# A minibinder against a fibronectin type-III domain of collagen XX

The target was a fibronectin type-III domain of the human collagen alpha-1(XX) chain. The site lay across its β-strands and adjoining loops, where hydrophobic side chains were flanked by charged ones.

Target sequence: APTSLVLSQVTSSSIRLSWTPAPRHPLKYLIVWRASRGGTPREVVVEGPAASTELHNLASRTEYLVSVFPIYEGGVGEGLRGLVTTAPLP

Starting binder, a helical protein of 69 residues: SEEDEWKIIIILMLSYLIKKIENGGEDDDDDDDYWILEYLYEKAEEKGFDDEKLQSLLKIVKELLKKNQ

Co-folded model of the target and the binder:
């Protein structure tokens, strides 16, 4: 399973997610996020060899719950979870 | 195909989350599991897949979501 989710390069509208991949990469990653206070979640599917991605079009000064799930042919591995707050508008 | 890929991802995720919720009990991240489950349920309903396994899973998810109310 992947480990060590890092949330970096935080702007008012974007966040970079990085993780340490397992030796055997999954087919895909499902990444799901939602504002902590509520609202409609969003998702993106990332190809298995990846170890990072960037989330875009986020609201400013907003705390987000983020989950990363590795998708294997036979099932879903242990997910990574993180919490991050976007910056205020400049 | 993209549609087939999404169906497979949803099936695997729903199966995973159902098992985690039903078996976990005292797990601190159950609340996080429920909003993901609800979102994927709604996404699957929008797509209207006629897959027998998926429809069985959606029935189970609907009941789990009702209990969490």
């Amino acid at each position: 399973a992947p480990t060590s989710l890092v949330l970096s390069q935080v702007t008012s509208s974007s966040i970079r997610l990085s993780w340490t991949p397992a030796p055997r990469h999954p087919l895909k990653y499902l990444i799901v996020w939602r504002a902590s206070r509520g609202g409609t979640p969003r998702e993106v599917v990332v190809e298995g060899p990846a170890a990072s991605t960037e989330l875009h079009n986020l609201a400013s000064r907003t705390e987000y719950l983020v989950s990363v799930f590795p998708i294997y042919e036979g099932g879903v591995g242990e997910g990574l979870r993180g919490l991050v707050t976007t910056a205020p508008l400049p | 195909s993209e549609e087939d890929e999404w169906k497979i991802i949803i099936i695997l995720m729903l199966s995973y989350l159902i098992k985690k919720i039903e078996n976990g009990g005292e797990d601190d991240d159950d609340d996080d599991d429920y909003w993901i489950l609800e979102y994927l349920y709604e996404k699957a309903e929008e797509k209207g897949f006629d897959d027998e396994k998926l429809q069985s899973l959606l029935k189970i998810v609907k009941e789990l979501l009702k209990k969490n109310q």

All structures and outcomes described here were predicted by computation, and none was measured.

At the start, the binder's first helix covered target L30, V45, F69, I71 and V76, while its second ran from target R81 past V32 to P41 and E43. Each variant was made from the best design so far, the current lead, and compared with it. Swaps always refer to binder positions.

## The two contact helices

The first variant was D33F+Y39H+Y41L. Binder D33 had formed a salt bridge with target R81, Y39 had rested against target P41 and E43, hydrogen-bonding to the latter, and Y41 had made no lasting contact. The modelled interface improved, and this became the current lead. H39 kept the proline contact and the hydrogen bond, F33 and L41 had no steady partners, and binder K20 traded a position near positively charged target R81 for a salt bridge with target E78. Better charge pairing may have helped, although no single swap could be credited.

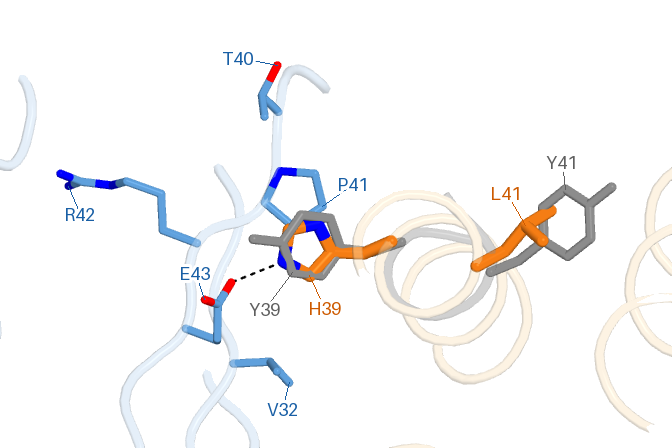
Y39H and Y41L, with old side chains gray, new ones orange, and target V32, T40, P41, R42 and E43 blue. Each close-up shows one of several predicted models, with close polar atoms joined by dashes; only those that persist from model to model count as bonds in the text.

In I9Y+I36V, the first isoleucine had touched target V45 and the second target V32 and F69. The modelled interface deteriorated sharply. Y9 reached target K28, V45 and I71, but V36 retained only F69, and the salt bridges from binder E5 and K20 disappeared. Crowding by the tyrosine, poorer filling by the valine, or both could have been responsible.

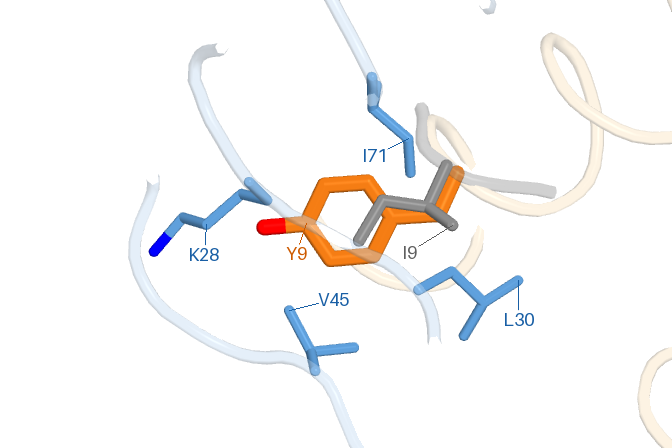
I9Y beside target K28, L30, V45 and I71.

W6F+D30Q replaced a tryptophan lying against target L30, E43 and V45, and an aspartate with no regular partner. The modelled interface improved, and both swaps were carried forward. F6 kept target E43 and V45, while binder I9 gained target K28, L30 and I71. The smaller ring may have let the first helix settle more closely, though it was never tested apart from D30Q.

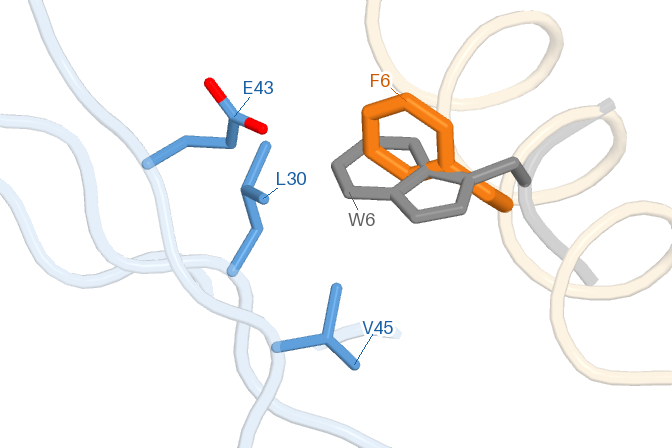
W6F with target L30, E43 and V45.

## Around target F69 and R81

D29E+I36H altered an aspartate salt-bridged to target R81 and the isoleucine over target V32 and F69. With this pair, the modelled interface deteriorated. E29 held no steady contact, and although H36 touched the same residues as the isoleucine, neighbouring binder W35 lost target V32 and W33. A polar imidazole may have suited this hydrophobic patch poorly, but this variant alone could not separate the swaps.

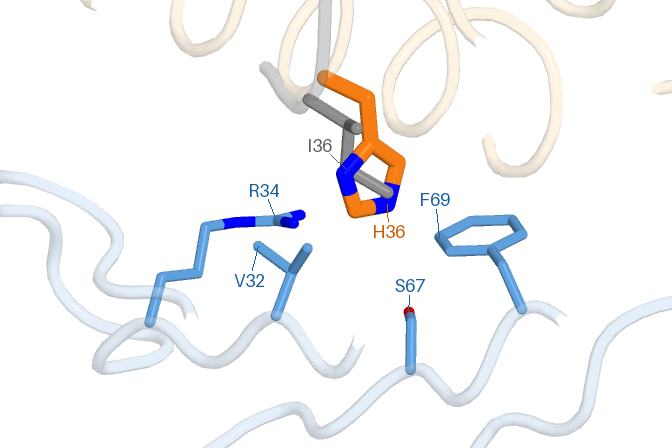
I36H among target V32, R34, S67 and F69.

D32T removed another carboxylate paired with target R81. The modelled interface was essentially unchanged, and the swap was not kept. T32 only grazed target S67 and R81, suggesting that this salt bridge was dispensable while other binder acids remained nearby.

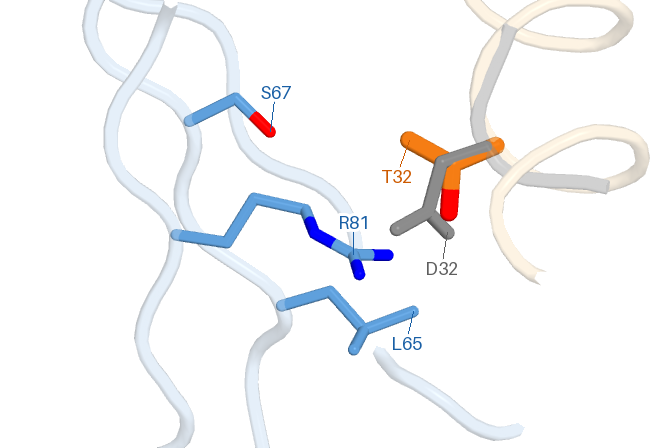
D32T near target L65, S67 and R81.

Y16N exchanged a ring that had lain against target F69 and V76 for a small amide. This left the modelled interface about as it was, and the current lead stood. N16 still touched target V76, so the ring's additional contact with F69 apparently added little.

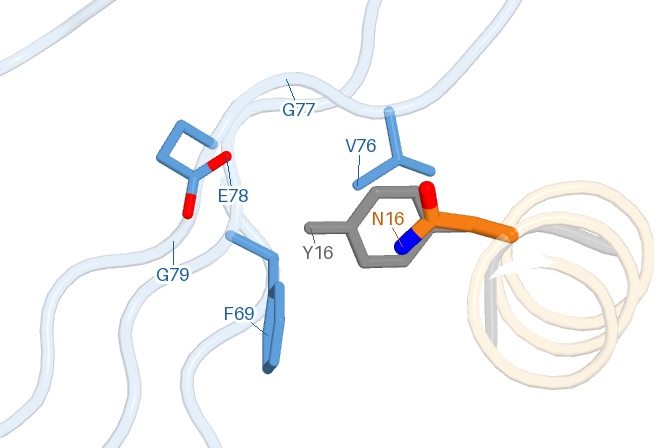
Y16N with target F69, V76, G77, E78 and G79.

## The periphery of the interface

E3D+E42N+E52P changed one glutamate in each of the binder's three helices, none in sustained contact with the target. The modelled interface held level, and the swaps were set aside. The replacements also stayed clear of the target, which probably explained the indifference.

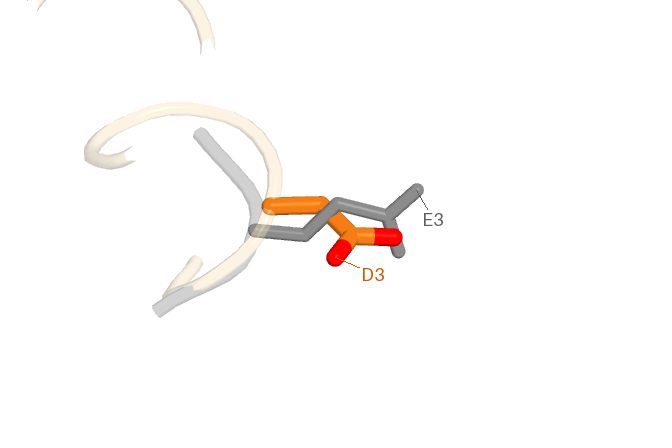
E3D, with no target residue close enough to be drawn.

D27P+Q55N involved residues of the second and third helices that likewise had no steady partners. Here the modelled interface deteriorated greatly. P27 brushed target R81, while in the first helix F6 lost target E43 and V45, and I9 lost target K28. Proline restricts the backbone and might have shifted how the binder sat, but the local contacts did not explain so large an effect, and neither swap was tried alone.

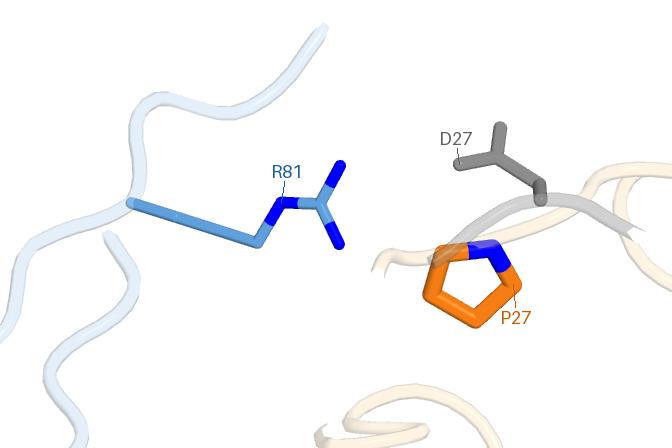
D27P near target R81, with the old binder laid onto the new pose.

## The edge at target P41 and E43

K20R+H39F replaced the lysine paired with target E78 and the histidine that touched target P41 and hydrogen-bonded to E43. The modelled interface showed no clear change, so the current lead remained. R20 found no lasting partner, whereas F39 spread over target V32, P41, R42 and E43. Broader packing may have offset the lost polar interactions.

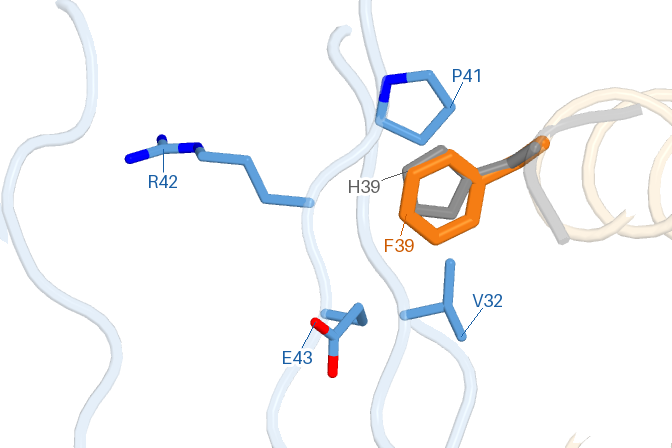
H39F against target V32, P41, R42 and E43.

H39I changed the same histidine alone, at its contact with target P41 and E43. The modelled interface deteriorated. I39 touched only target P41, and the salt bridge between binder K20 and target E78 was also lost. Tyrosine, histidine and phenylalanine had all reached target E43, by hydrogen bonding or packing, so a flat ring seemed to fit this edge better than a branched aliphatic group.

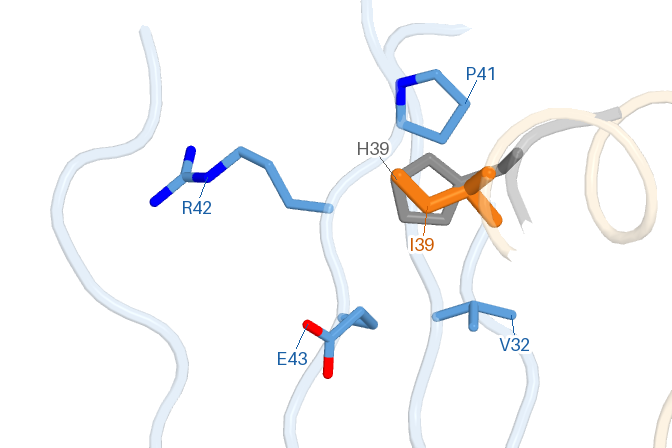
H39I with target V32, P41, R42 and E43.

## The first helix and the hydrophobic face

D4E lengthened an acidic side chain that had made no regular contact with the target. The modelled interface stayed much the same, and the swap was dropped. Binder E4 had no partner either, as might be expected of a conservative change outside the contact surface.

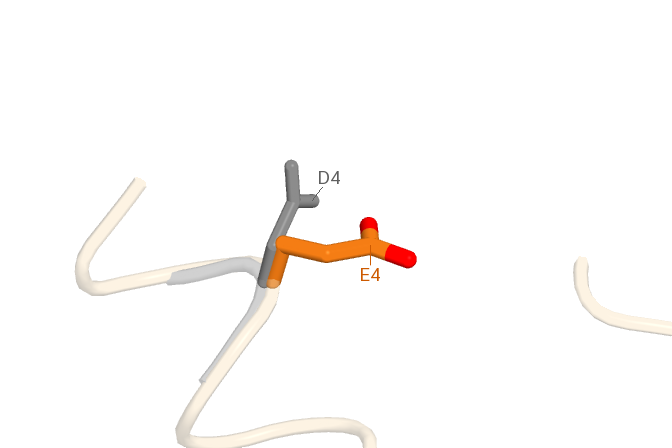
D4E, with no target residue within drawing distance.

Next came L12G+M13I+W35Y. Binder L12 had skimmed target I71 and the following loop, M13 had nestled among target L30, F69, I71 and V76, and W35 had covered target V32, W33, R34 and P41. The modelled interface deteriorated severely. G12 only grazed target V76, I13 lost target I71, and Y35 touched just target R34 and G38. Glycine and β-branched isoleucine favor helices less than the residues they replaced, and tyrosine offers less surface than tryptophan. Any of these effects could have contributed.

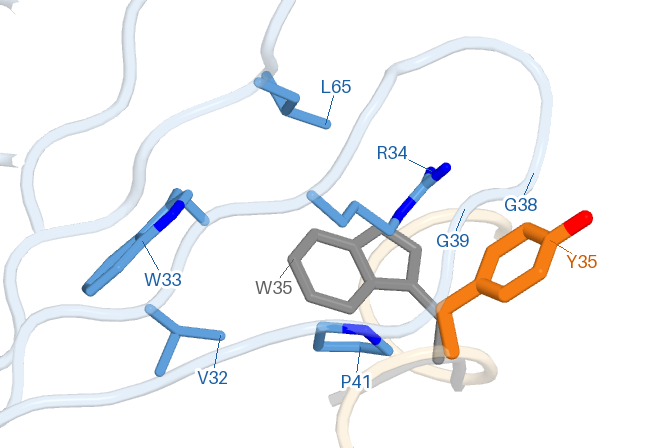
W35Y with target V32, W33, R34, G38, G39, P41 and L65.

## The charged rim and outer surface

K43N replaced the binder lysine that formed a salt bridge with target E43. There was little change in the modelled interface, and the lysine was retained. N43 made only slight contact with that glutamate. Exposed ion pairs compete with water, which may be why this one mattered little.

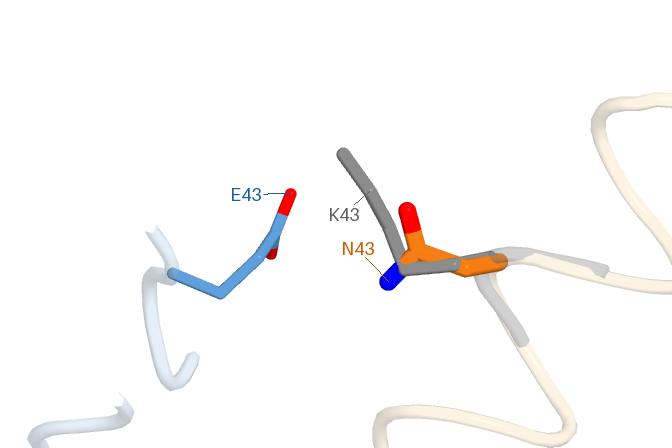
K43N opposite target E43.

D29E, now alone, extended the aspartate that lay against target R81 and paired with its charge. The modelled interface improved slightly, making this the current lead. E29 still touched R81 but lost the salt bridge and approached the like charge of target E78, so the contacts did not explain the gain. The result did point to I36H, alone or in combination, as the likely liability in D29E+I36H.

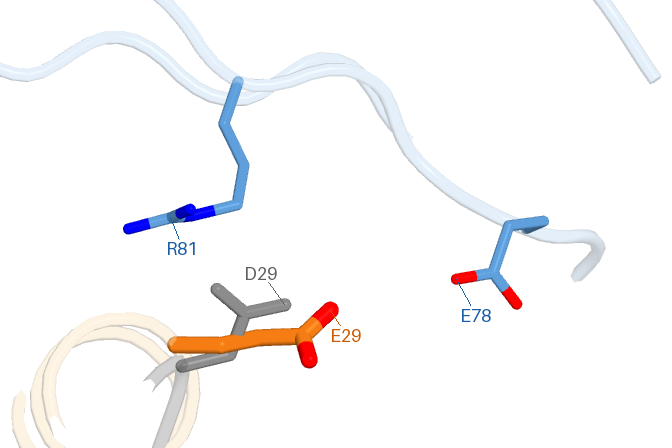
D29E with target E78 and R81.

K59P put proline in the third helix, in place of a lysine without a steady target partner. The modelled interface neither improved nor deteriorated appreciably, and the swap was not adopted. P59 also stayed off the target, and any local distortion apparently did not reach the contact helices.

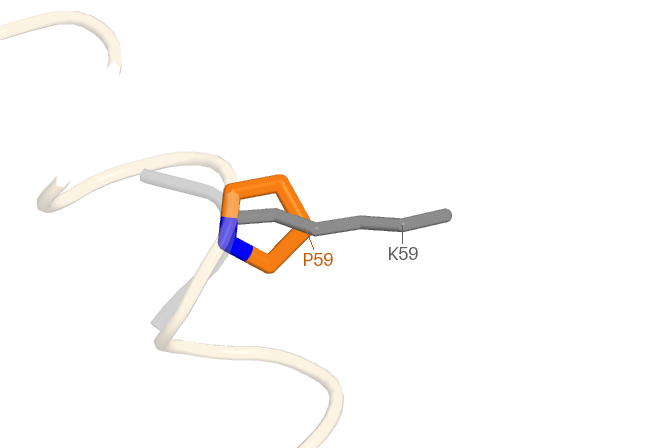
K59P, with no target residue near enough to show.

K7M+S15A changed two first-helix residues that had not engaged the target. The modelled interface came out about even, leaving the current lead in place. Neither M7 nor A15 found a partner, so their more hydrophobic character seemingly went unused.

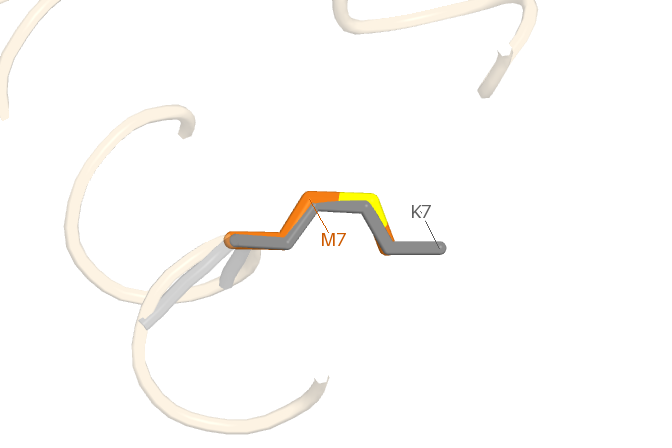
K7M, with no target residue close enough to appear.

K7M+N23E+D32T combined swaps at two noncontacting positions with replacement of the aspartate paired with target R81. Once more the modelled interface was about the same, and nothing was carried forward. M7 and E23 stayed clear of the target, while T32 hydrogen-bonded to R81, again suggesting that binder position 32 did not need a charge.

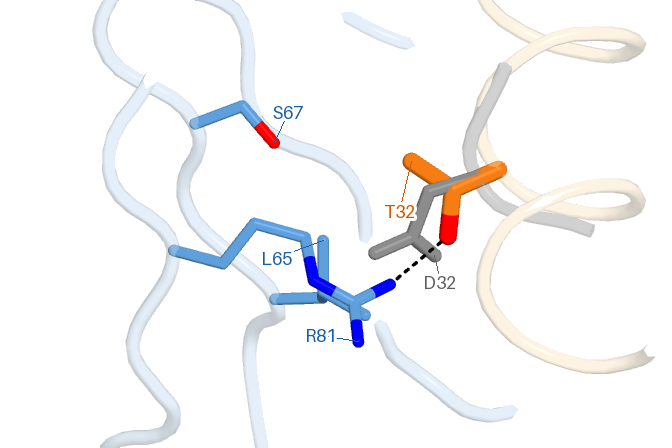
D32T alongside target L65, S67 and R81.

## The interface as a whole

The best design carried W6F+D29E+D30Q+D33F+Y39H+Y41L. Its modelled interface was greatly improved over the start and was predicted with confidence.

Final sequence: SEEDEFKIIIILMLSYLIKKIENGGEDDEQDDFYWILEHLLEKAEEKGFDDEKLQSLLKIVKELLKKNQ

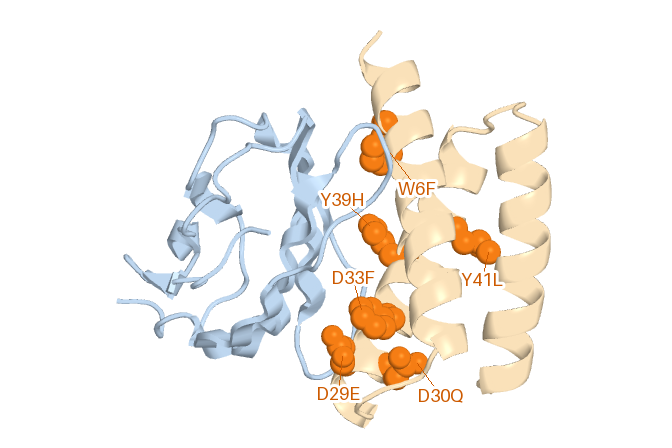
The final complex, with the target pale blue, the binder pale orange and side chains that differ from the start as orange spheres.

The predictions favored a binder that covered the target's hydrophobic face with two helices. On the first, F6, I9 and M13 together covered target L30, V45, F69, I71 and V76. On the second, W35 spanned target V32, W33, R34, P41 and L65, and I36 bridged target V32 and F69. The preferred pattern was thus aromatic at binder positions 6 and 35 and sizeable and nonpolar at 9, 13 and 36, although that evidence came from combined swaps. At binder position 39, the predictions favored a ring able to reach both target P41 and E43.

Around this core, binder E5, K20 and K43 complemented target K28, E78 and E43, and binder D28, E29 and D32 gathered near target R81. The charges at binder positions 32 and 43 were individually dispensable, as was the ring at 16. The predictions disfavored isoleucine at 39 and probably histidine at 36. They also disfavored the combinations that enlarged position 9 while shrinking 36, disturbed 12, 13 and 35 together, or paired proline at 27 with asparagine at 55.